The target, a DUF2493 domain-containing protein from a marine sediment metagenome: MKVIVCGDRHWIGWAAIKRELERLPSDTVIIHGAAKGADTIAGVLGVRMGLEVRVYPAEWEQFGRAAGAIRNKWMLDARPNLVLAFHNDIRRSRGTANMIGIARKKGVEVKLFED

The starting design, a 94-residue minibinder: GLVTVTASAEEAEELLQALAIGQTIVDDFPEEDQKILEEQAKKLQDFLLKIFSGGENSEETETITIELPESFKAAENMTAEELKELFEKIKKEN

Folding the sequences together gives this model.
Amino acid sequence: MKVIVCGDRHWIGWAAIKRELERLPSDTVIIHGAAKGADTIAGVLGVRMGLEVRVYPAEWEQFGRAAGAIRNKWMLDARPNLVLAFHNDIRRSRGTANMIGIARKKGVEVKLFED
Amino acid sequence: GLVTVTASAEEAEELLQALAIGQTIVDDFPEEDQKILEEQAKKLQDFLLKIFSGGENSEETETITIELPESFKAAENMTAEELKELFEKIKKEN
């Protein structure tokens, strides 16, 4: 199972992320975009749980302001089964809102968590 | 100043919380301090990844040395909990 984790770059609630990751199958691959907050927490917790973690950093130098959206598309090209998004105010988010939007257009399940 | 943090797997949750809090305060600091903080956040993340790759049953302590701006007034040697508390204090002040 391949799961994207995204969310608020200021997310500190690691317990919420841990709880959701613990529900996943033991052969789960965690995918994240190397952002601060939710991405960082998910990557560390994924390793702690013995899961494979795949990291897709944005190429800011090459693509400038578009780098985040391009990176999100690259993560979606890996054919994830699920997106977990951790954000308290999606209306103020650009990267997380983009990830949710493109995942839904491709028929990928999205779960949004607020803390 | 240079700060040495010693942590075991049992203390790693406190250090993960310190990392998460530290990432929230980076944008509040001058640009020169932001570069330092981002580099140290990466070092802390890599350190946590190393600890957790060693397994939960490891009782070994490991150390990491990070550089924090002088304005943080950090001690030269800190536990994971002390580092978390320092970052919480700085977050409240900014």
């Amino acid at each position: 199972m391949k799961v994207i984790v995204c969310g608020d770059r200021h997310w500190i609630g690691w317990a919420a992320i841990k709880r959701e990751l613990e529900r996943l199958p033991s052969d789960t691959v965690i995918i994240h975009g190397a952002a601060k907050g939710a991405d960082t927490i998910a990557g560390v917790l994924g390793v702690r749980m013995g899961l494979e973690v795949r990291v897709y950093p944005a190429e800011w130098e090459q693509f400038g302001r578009a780098a985040g959206a391009i990176r999100n598309k690259w993560m979606l090209d890996a054919r994830p089964n699920l997106v977990l998004a951790f954000h308290n105010d999606i209306r103020r988010s650009r990267g997380t809102a983009n990830m949710i939007g493109i995942a839904r257009k491709k028929g990928v399940e999205v779960k949004l968590f607020e803390d | 100043g240079l700060v040495t943090v010693t942590a075991s797997a049992e203390e790693a949750e406190e250090l993960l919380q310190a990392l998460a809090i530290g990432q929230t305060i980076v944008d509040d600091f001058p640009e020169e301090d932001q570069k330092i903080l981002e580099e140290q956040a990466k070092k802390l993340q890599d350190f946590l990844l190393k600890i957790f790759s060693g397994g939960e049953n490891s009782e070994e302590t490991e150390t990491i040395t990070i550089e924090l701006p002088e304005s943080f007034k950090a001690a030269e040697n800190m536990t994971a909990e002390e580092l978390k508390e320092l970052f919480e204090k700085i977050k409240k002040e900014n």

The site on the target combines a largely nonpolar helical surface (W14, T40, I41, G43, V44, L45 and V47, edged by R48) with loops carrying R9, H10, W11, I12, K36 and G37. The binder lays its first two helices across it. Every structure and outcome here is a computational estimate, and none has been measured.

Each design adds substitutions to the parent, the best binder so far. Substitutions always refer to the binder.

## Design 1: I21F

Problem: What happens when I21F puts an aromatic ring on helix 1?

Solution: The modelled interface deteriorates sharply. Binder I21 only grazes target I12, yet with phenylalanine no reliable pose emerges. The larger, rigid ring may not fit beside the target loop.

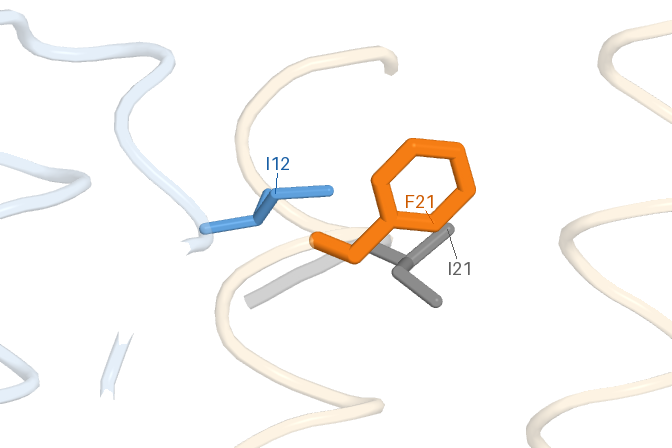
I21F is overlaid on the parent's pose near target I12, with the old side chain gray, the new one orange and the target's residues blue. These views use one predicted model apiece and draw its polar contacts as dashes; the discussion ignores those that don't recur across predictions.

## Design 2: F52D and K91E

Problem: How does the binder fare with two new acids, F52D in helix 2 and K91E in helix 3?

Solution: It is far inferior by the score and cannot be placed with confidence. Binder F52 rests against target V44, V47 and R48, whereas K91 merely brushes target I12. Losing the ring seems the likelier cause, but this design cannot separate the two.

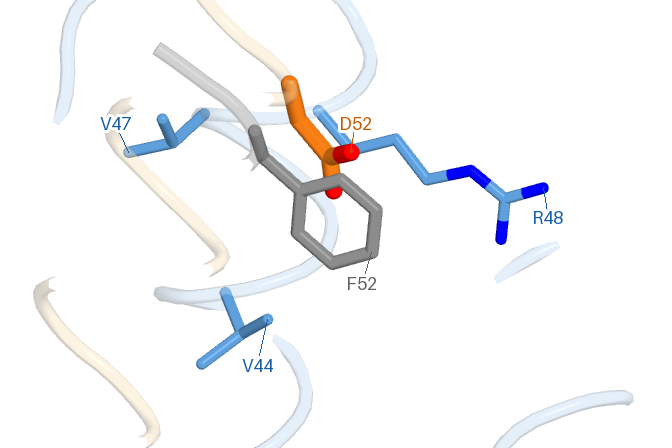
F52D is laid onto the parent's pose beside target V44, V47 and R48.

## Design 3: A20G

Problem: A20G removes a methyl group from helix 1. What follows?

Solution: The modelled interface deteriorates greatly. Binder A20 nestles against target I12 and I41, and the glycine variant has no dependable pose. Glycine probably leaves a gap in the packing and may also loosen the helix.

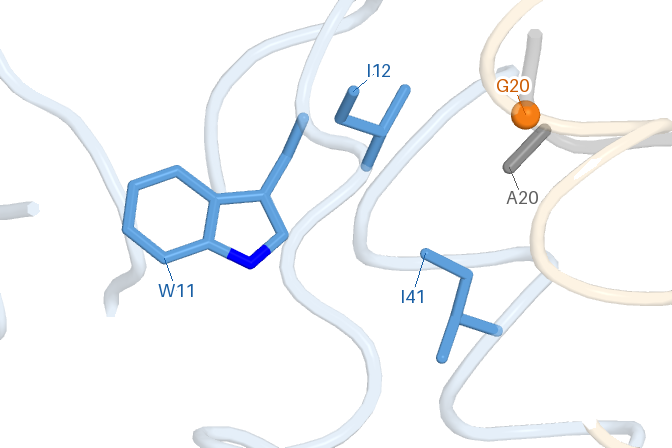
A20G appears with target W11, I12 and I41.

## Design 4: A20S

Problem: What if A20S adds a hydroxyl there instead?

Solution: This too is far inferior by the score, with an uncertain pose. Burying a polar group against target I12 and I41 would cost it hydrogen bonds to water. Together, the two variants suggest a need for a small, nonpolar side chain.

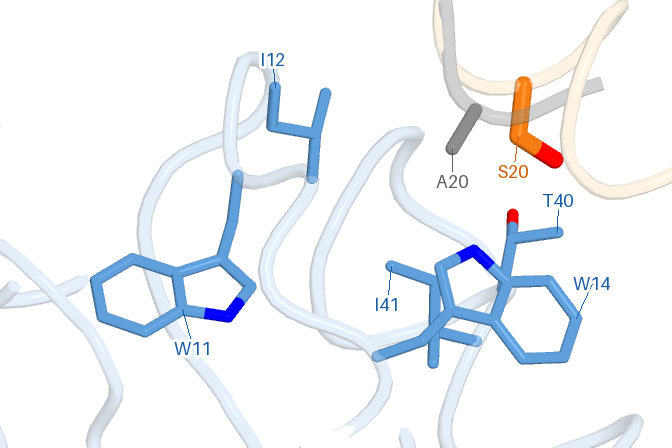
A20S is shown among target W11, I12, W14, T40 and I41.

## Design 5: F52W

Problem: F52W keeps an aromatic residue in helix 2 but enlarges it. How does it compare?

Solution: The modelled interface deteriorates severely. The fit of phenylalanine against target V44, V47 and R48 gives way to no convincing arrangement. Size and shape evidently matter here as well as aromatic character.

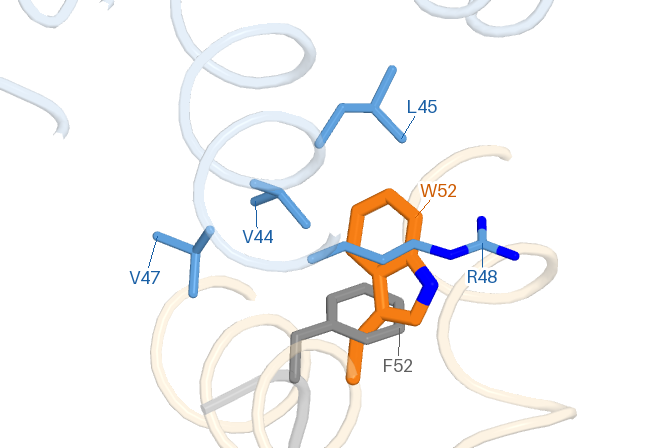
F52W is overlaid on the parent's pose with target V44, L45, V47 and R48.

## Design 6: E38V and L49R

Problem: In helix 2, E38V removes a charge and L49R adds one. What is the result?

Solution: By the score, the design is far inferior, and its placement is unreliable. In the parent, E38 forms a salt bridge with target K36, and L49 lies against target V44 and V47. Valine cannot make that bridge, and arginine is poorly suited to a nonpolar patch, so either could be responsible.

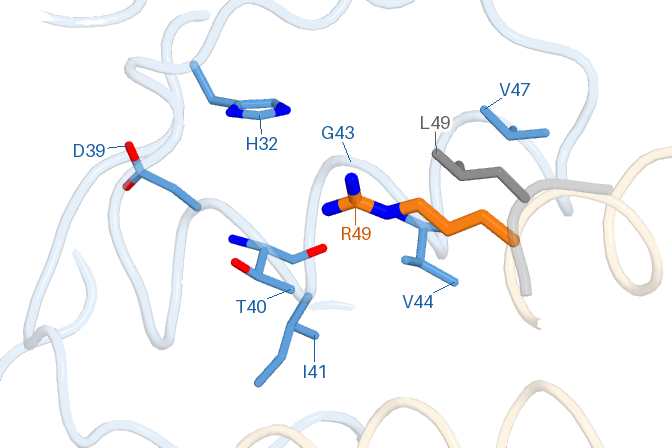
L49R is laid onto the parent's pose near target T40, I41, G43, V44 and V47.

## Design 7: Q45E

Problem: What comes of Q45E, which turns an amide in helix 2 into an acid?

Solution: The modelled interface improves, and Q45E is carried forward. Like glutamine, the glutamate sits against target T40. Elsewhere, binder I21 now packs against target I12, and binder E56 against target R48. The unchanged local contact does not explain the gain, though the binder may settle a little differently.

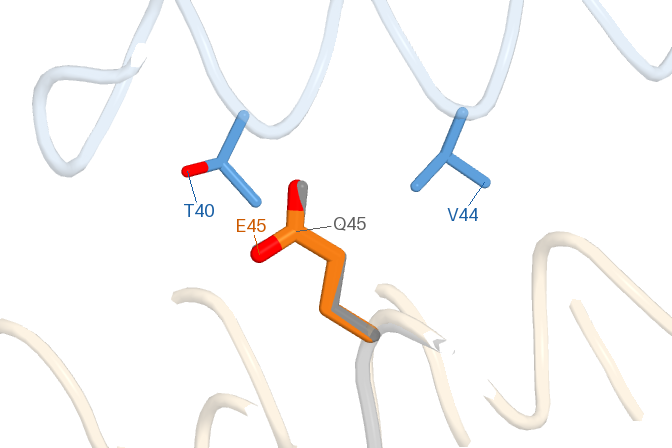
Q45E is shown beside target T40 and V44.

## Design 8: E38D

Problem: E38D shortens an acid in helix 2 by one carbon. Does it matter?

Solution: The design is far inferior to its new parent by the score. Aspartate still forms the salt bridge that glutamate makes with target K36, so the contacts leave the loss unexplained. Its shorter reach might strain the pairing.

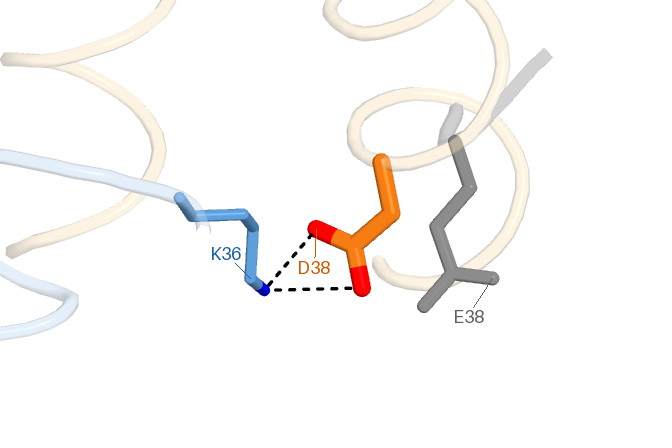
E38D appears next to target K36.

## Design 9: Q23M and T24S

Problem: How do the neighboring substitutions Q23M and T24S in helix 1 fare?

Solution: The modelled interface improves, and both join the parent. Binder Q23 lies against target K36 and T40, with hydrogen bonds to T40 and the G37 backbone. Methionine gives up those bonds and packs against all three residues. Binder S24 keeps threonine's contact with target H10. Meanwhile, binder L16 loses its packing with target I41, as does binder E56 with target R48. Flexible nonpolar packing may outweigh the lost bonds, but neither substitution is tested alone.

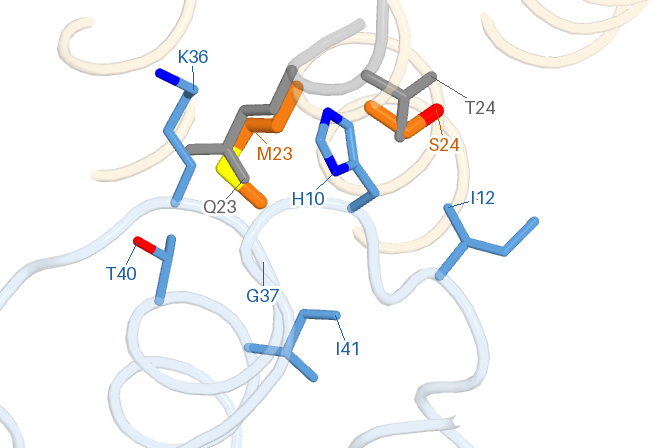
Q23M and T24S are shown with target H10, I12, K36, G37, T40 and I41.

## Design 10: A9L

Problem: What does A9L do in the loop before helix 1?

Solution: The modelled interface deteriorates steeply, leaving no trustworthy pose. Binder A9 has no consistent contact with the target, so contacts offer no explanation. Leucine might disturb the binder's own fold.

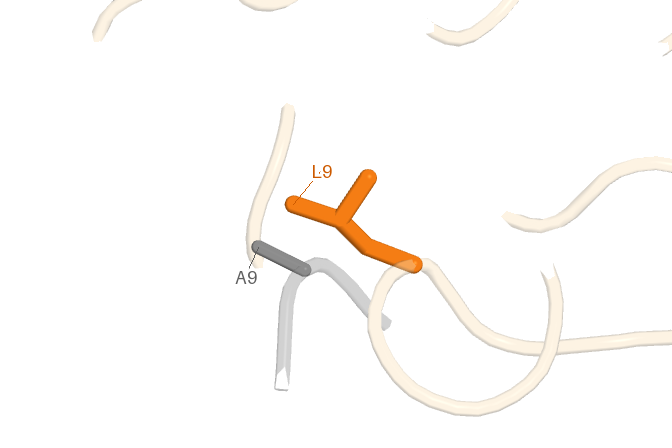
A9L is overlaid on the parent's pose, with no target residue close enough to draw.

## Design 11: M23I

Problem: M23I exchanges one nonpolar residue for another in helix 1. Are they interchangeable?

Solution: No, isoleucine is far inferior by the score. Methionine stretches across target K36, G37 and T40, whereas the variant cannot be placed reliably. Both glutamine and methionine are longer and unbranched near the backbone, which suggests that this position needs reach and flexibility.

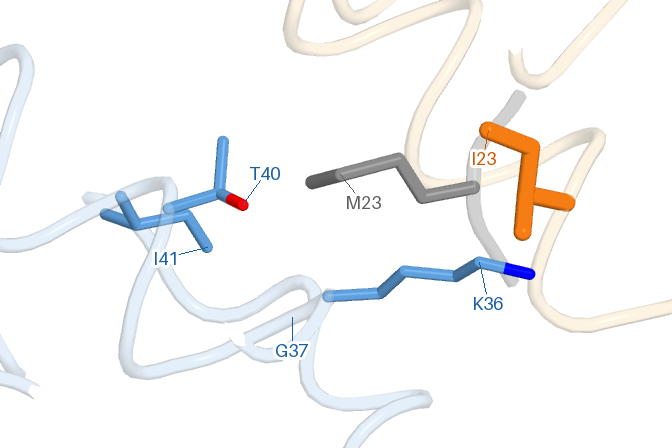
M23I appears among target K36, G37, T40 and I41.

## Design 12: Q17S and E39K

Problem: Q17S shortens a polar residue in helix 1, and E39K reverses a charge in helix 2. What is their joint effect?

Solution: The design is superior by the score and becomes the parent. Serine retains a hydrogen bond to target W14, but loses glutamine's packing against that ring and its bond to the target I12 backbone. Position 39 has no lasting target contact before or after. Packing also lapses between binder E13 and target R48, and between binder L16 and target V44. These losses do not account for the gain, which cannot be assigned to either substitution.

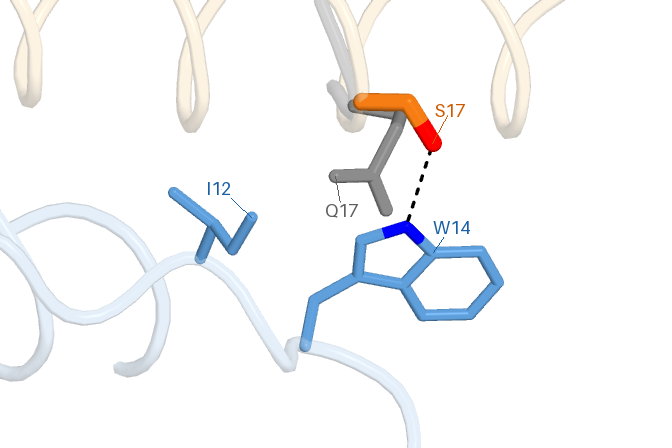
Q17S is shown beside target I12 and W14.

## Design 13: E13D and E45H

Problem: Where do E13D in helix 1 and E45H in helix 2 leave the design?

Solution: It is about level by the score, so the parent stays. Binder D13 preserves the packing against target W14 and the salt bridge with target R48, while H45 still meets target T40. Binder L16 regains contact with target V44. Both positions appear to allow some variation when their contacts survive.

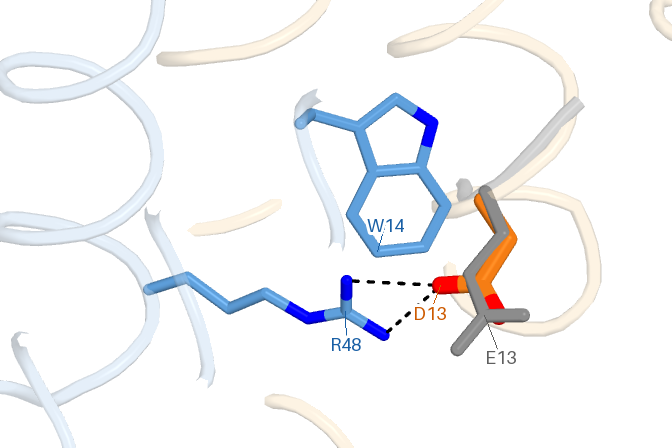
E13D appears with target W14 and R48.

## Design 14: D27K and F52D

Problem: What happens when D27K, a charge reversal in helix 1, accompanies F52D?

Solution: The modelled interface deteriorates drastically, and no clear pose remains. Binder D27, initially paired with target K36, by now has a salt bridge with target R9 and a hydrogen bond to target H10. Lysine would probably repel that arginine. However, F52D also removes the ring from target V44 and R48, so the share due to D27K is unknown.

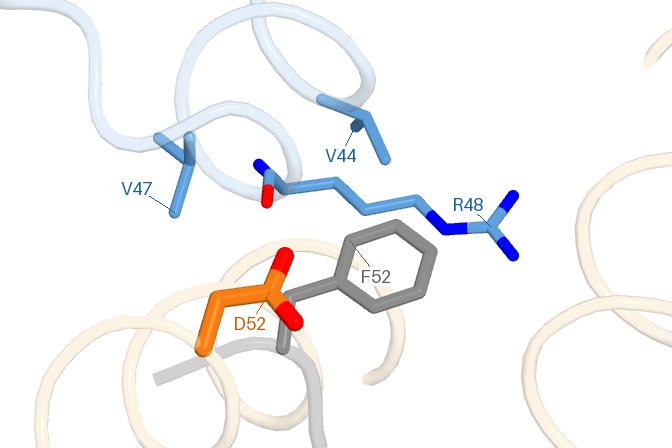
F52D is laid onto the parent's pose near target V44, V47 and R48.

## Design 15: F52D

Problem: What does F52D do by itself?

Solution: Alone, it is far inferior by the score, again without a dependable pose. Aspartate could in principle pair with target R48, but it cannot cover target V44 and the arginine's hydrocarbon stem as phenylalanine does. This substitution suffices for a large loss.

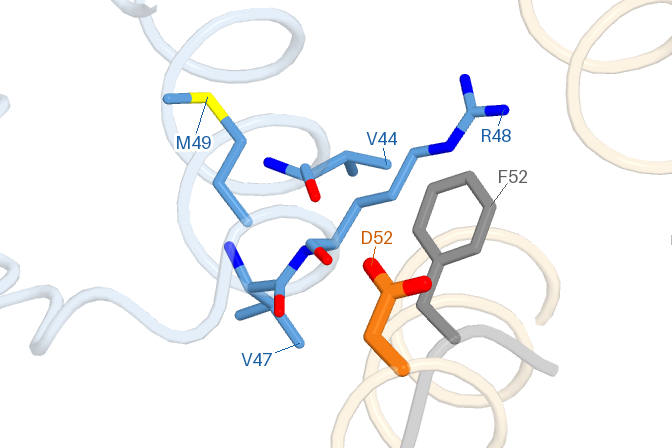
F52D is overlaid on the parent's pose with target V44, V47, R48 and M49.

## Design 16: I21E and F52D

Problem: Does the picture change when I21E in helix 1 joins F52D?

Solution: No, the modelled interface again deteriorates heavily, and the pose is unresolved. Binder I21 packs against target I12 in this parent, an unpromising neighbor for an acid. Since F52D is so damaging alone, the design shows only that I21E does not rescue it.

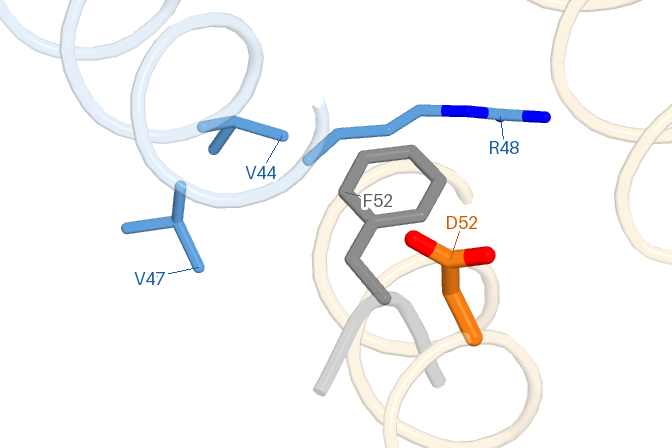
F52D is shown beside target V44, V47 and R48.

## Design 17: E13A

Problem: E13A trims an acid in helix 1 to a methyl group. How does the design respond?

Solution: It is far inferior by the score and has no reliable placement. Binder E13 lies against target W14 and forms a salt bridge with target R48. Aspartate keeps both roles in design 13, whereas alanine lacks the charge and probably the reach.

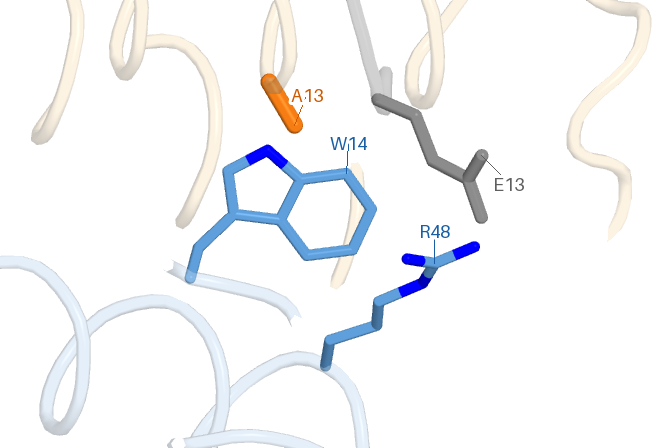
E13A is laid onto the parent's pose beside target W14 and R48.

## Design 18: E10N and D46K

Problem: What follows from E10N in the loop before helix 1, together with D46K in helix 2?

Solution: The modelled interface improves, and both substitutions are kept. Neither position touches the target consistently, before or after. Target R48 loses its salt bridge with binder E13 and gains packing against binder A12. The effect seems indirect, perhaps through the binder's reduced negative charge, and neither substitution can be singled out. It also suggests that the lost bridge may not be the whole reason for the E13A result.

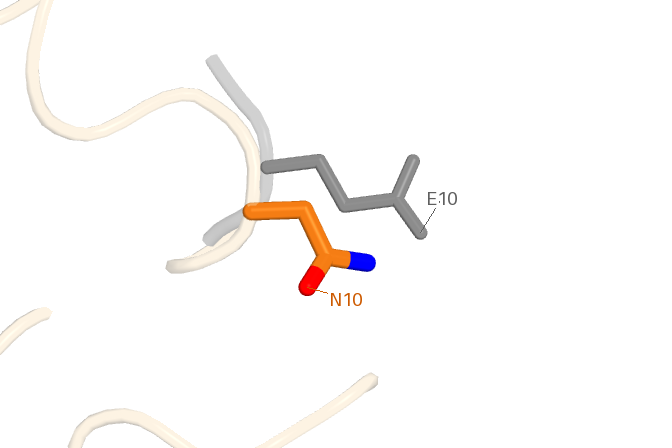
E10N is shown with no target residue near enough to draw.

## Design 19: L49V and E56S

Problem: How does the binder fare with two shorter side chains, L49V in helix 2 and E56S in the following loop?

Solution: The design is far inferior by the score. Binder L49 touches target V44 and V47, but valine reaches only V47. Serine loses the faint contact of binder E56 with target R48. The pose shifts, parting binder A12 from target R48 and binder M23 from target G37. Other contacts return without compensating: binder E13 bridges to target R48, while binder L16 and F52 meet target V44 and V47, respectively. Valine's shorter reach is a plausible cause, though it is not isolated.

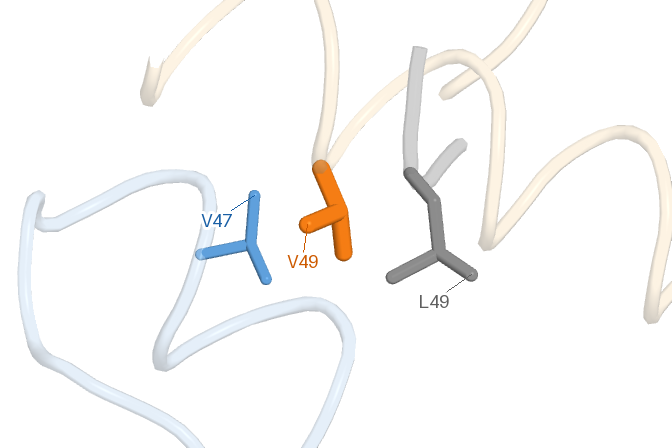
L49V appears beside target V47, with the parent laid onto the new pose.

## What this target wants from a binder

The best binder is design 18, far superior to the start by the score and with a confidently predicted interface. It carries E10N, Q17S, Q23M, T24S, E39K, Q45E and D46K.

Its sequence: GLVTVTASANEAEELLSALAIGMSIVDDFPEEDQKILEKQAKKLEKFLLKIFSGGENSEETETITIELPESFKAAENMTAEELKELFEKIKKEN

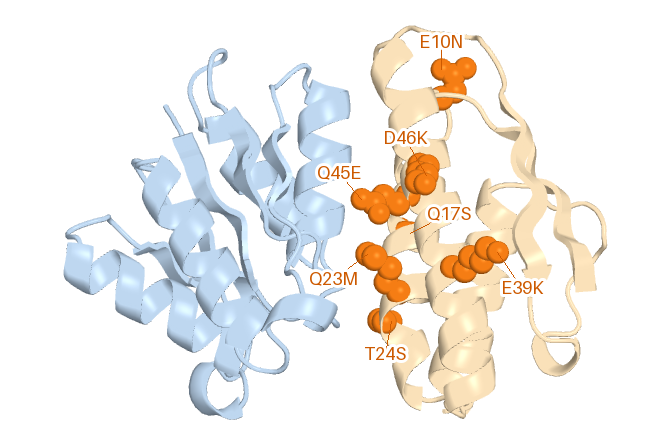
The whole final complex has the target in pale blue and the binder in pale orange, with side chains that differ from the start as orange spheres.

The predictions favor a closely fitted nonpolar center. On binder helix 1, that means leucine at 16 against target W14 and L45, alanine at 20 against target I12 and I41, and a long, flexible residue such as methionine at 23 across target K36, G37 and T40. On helix 2, leucines at 48 and 49 cover target V44, the latter also reaching V47, and phenylalanine at 52 lies against target V44 and R48.

Around this center, the favored design has acids facing the target's basic loops: binder D27 for target R9 and H10, and glutamate rather than aspartate at 38 for target K36. Binder S17 hydrogen-bonds to target W14, and position 13 suits glutamate or aspartate against the same ring. Binder A12, S24 and E45 rest against target R48, H10 and T40, respectively.

The predictions disfavor glycine or serine at binder position 20, aspartate or tryptophan at 52, isoleucine at 23, alanine at 13, phenylalanine at 21 and leucine at 9. Keeping a residue's chemical class is often not enough for this modelled interface, where length and shape appear to matter as well.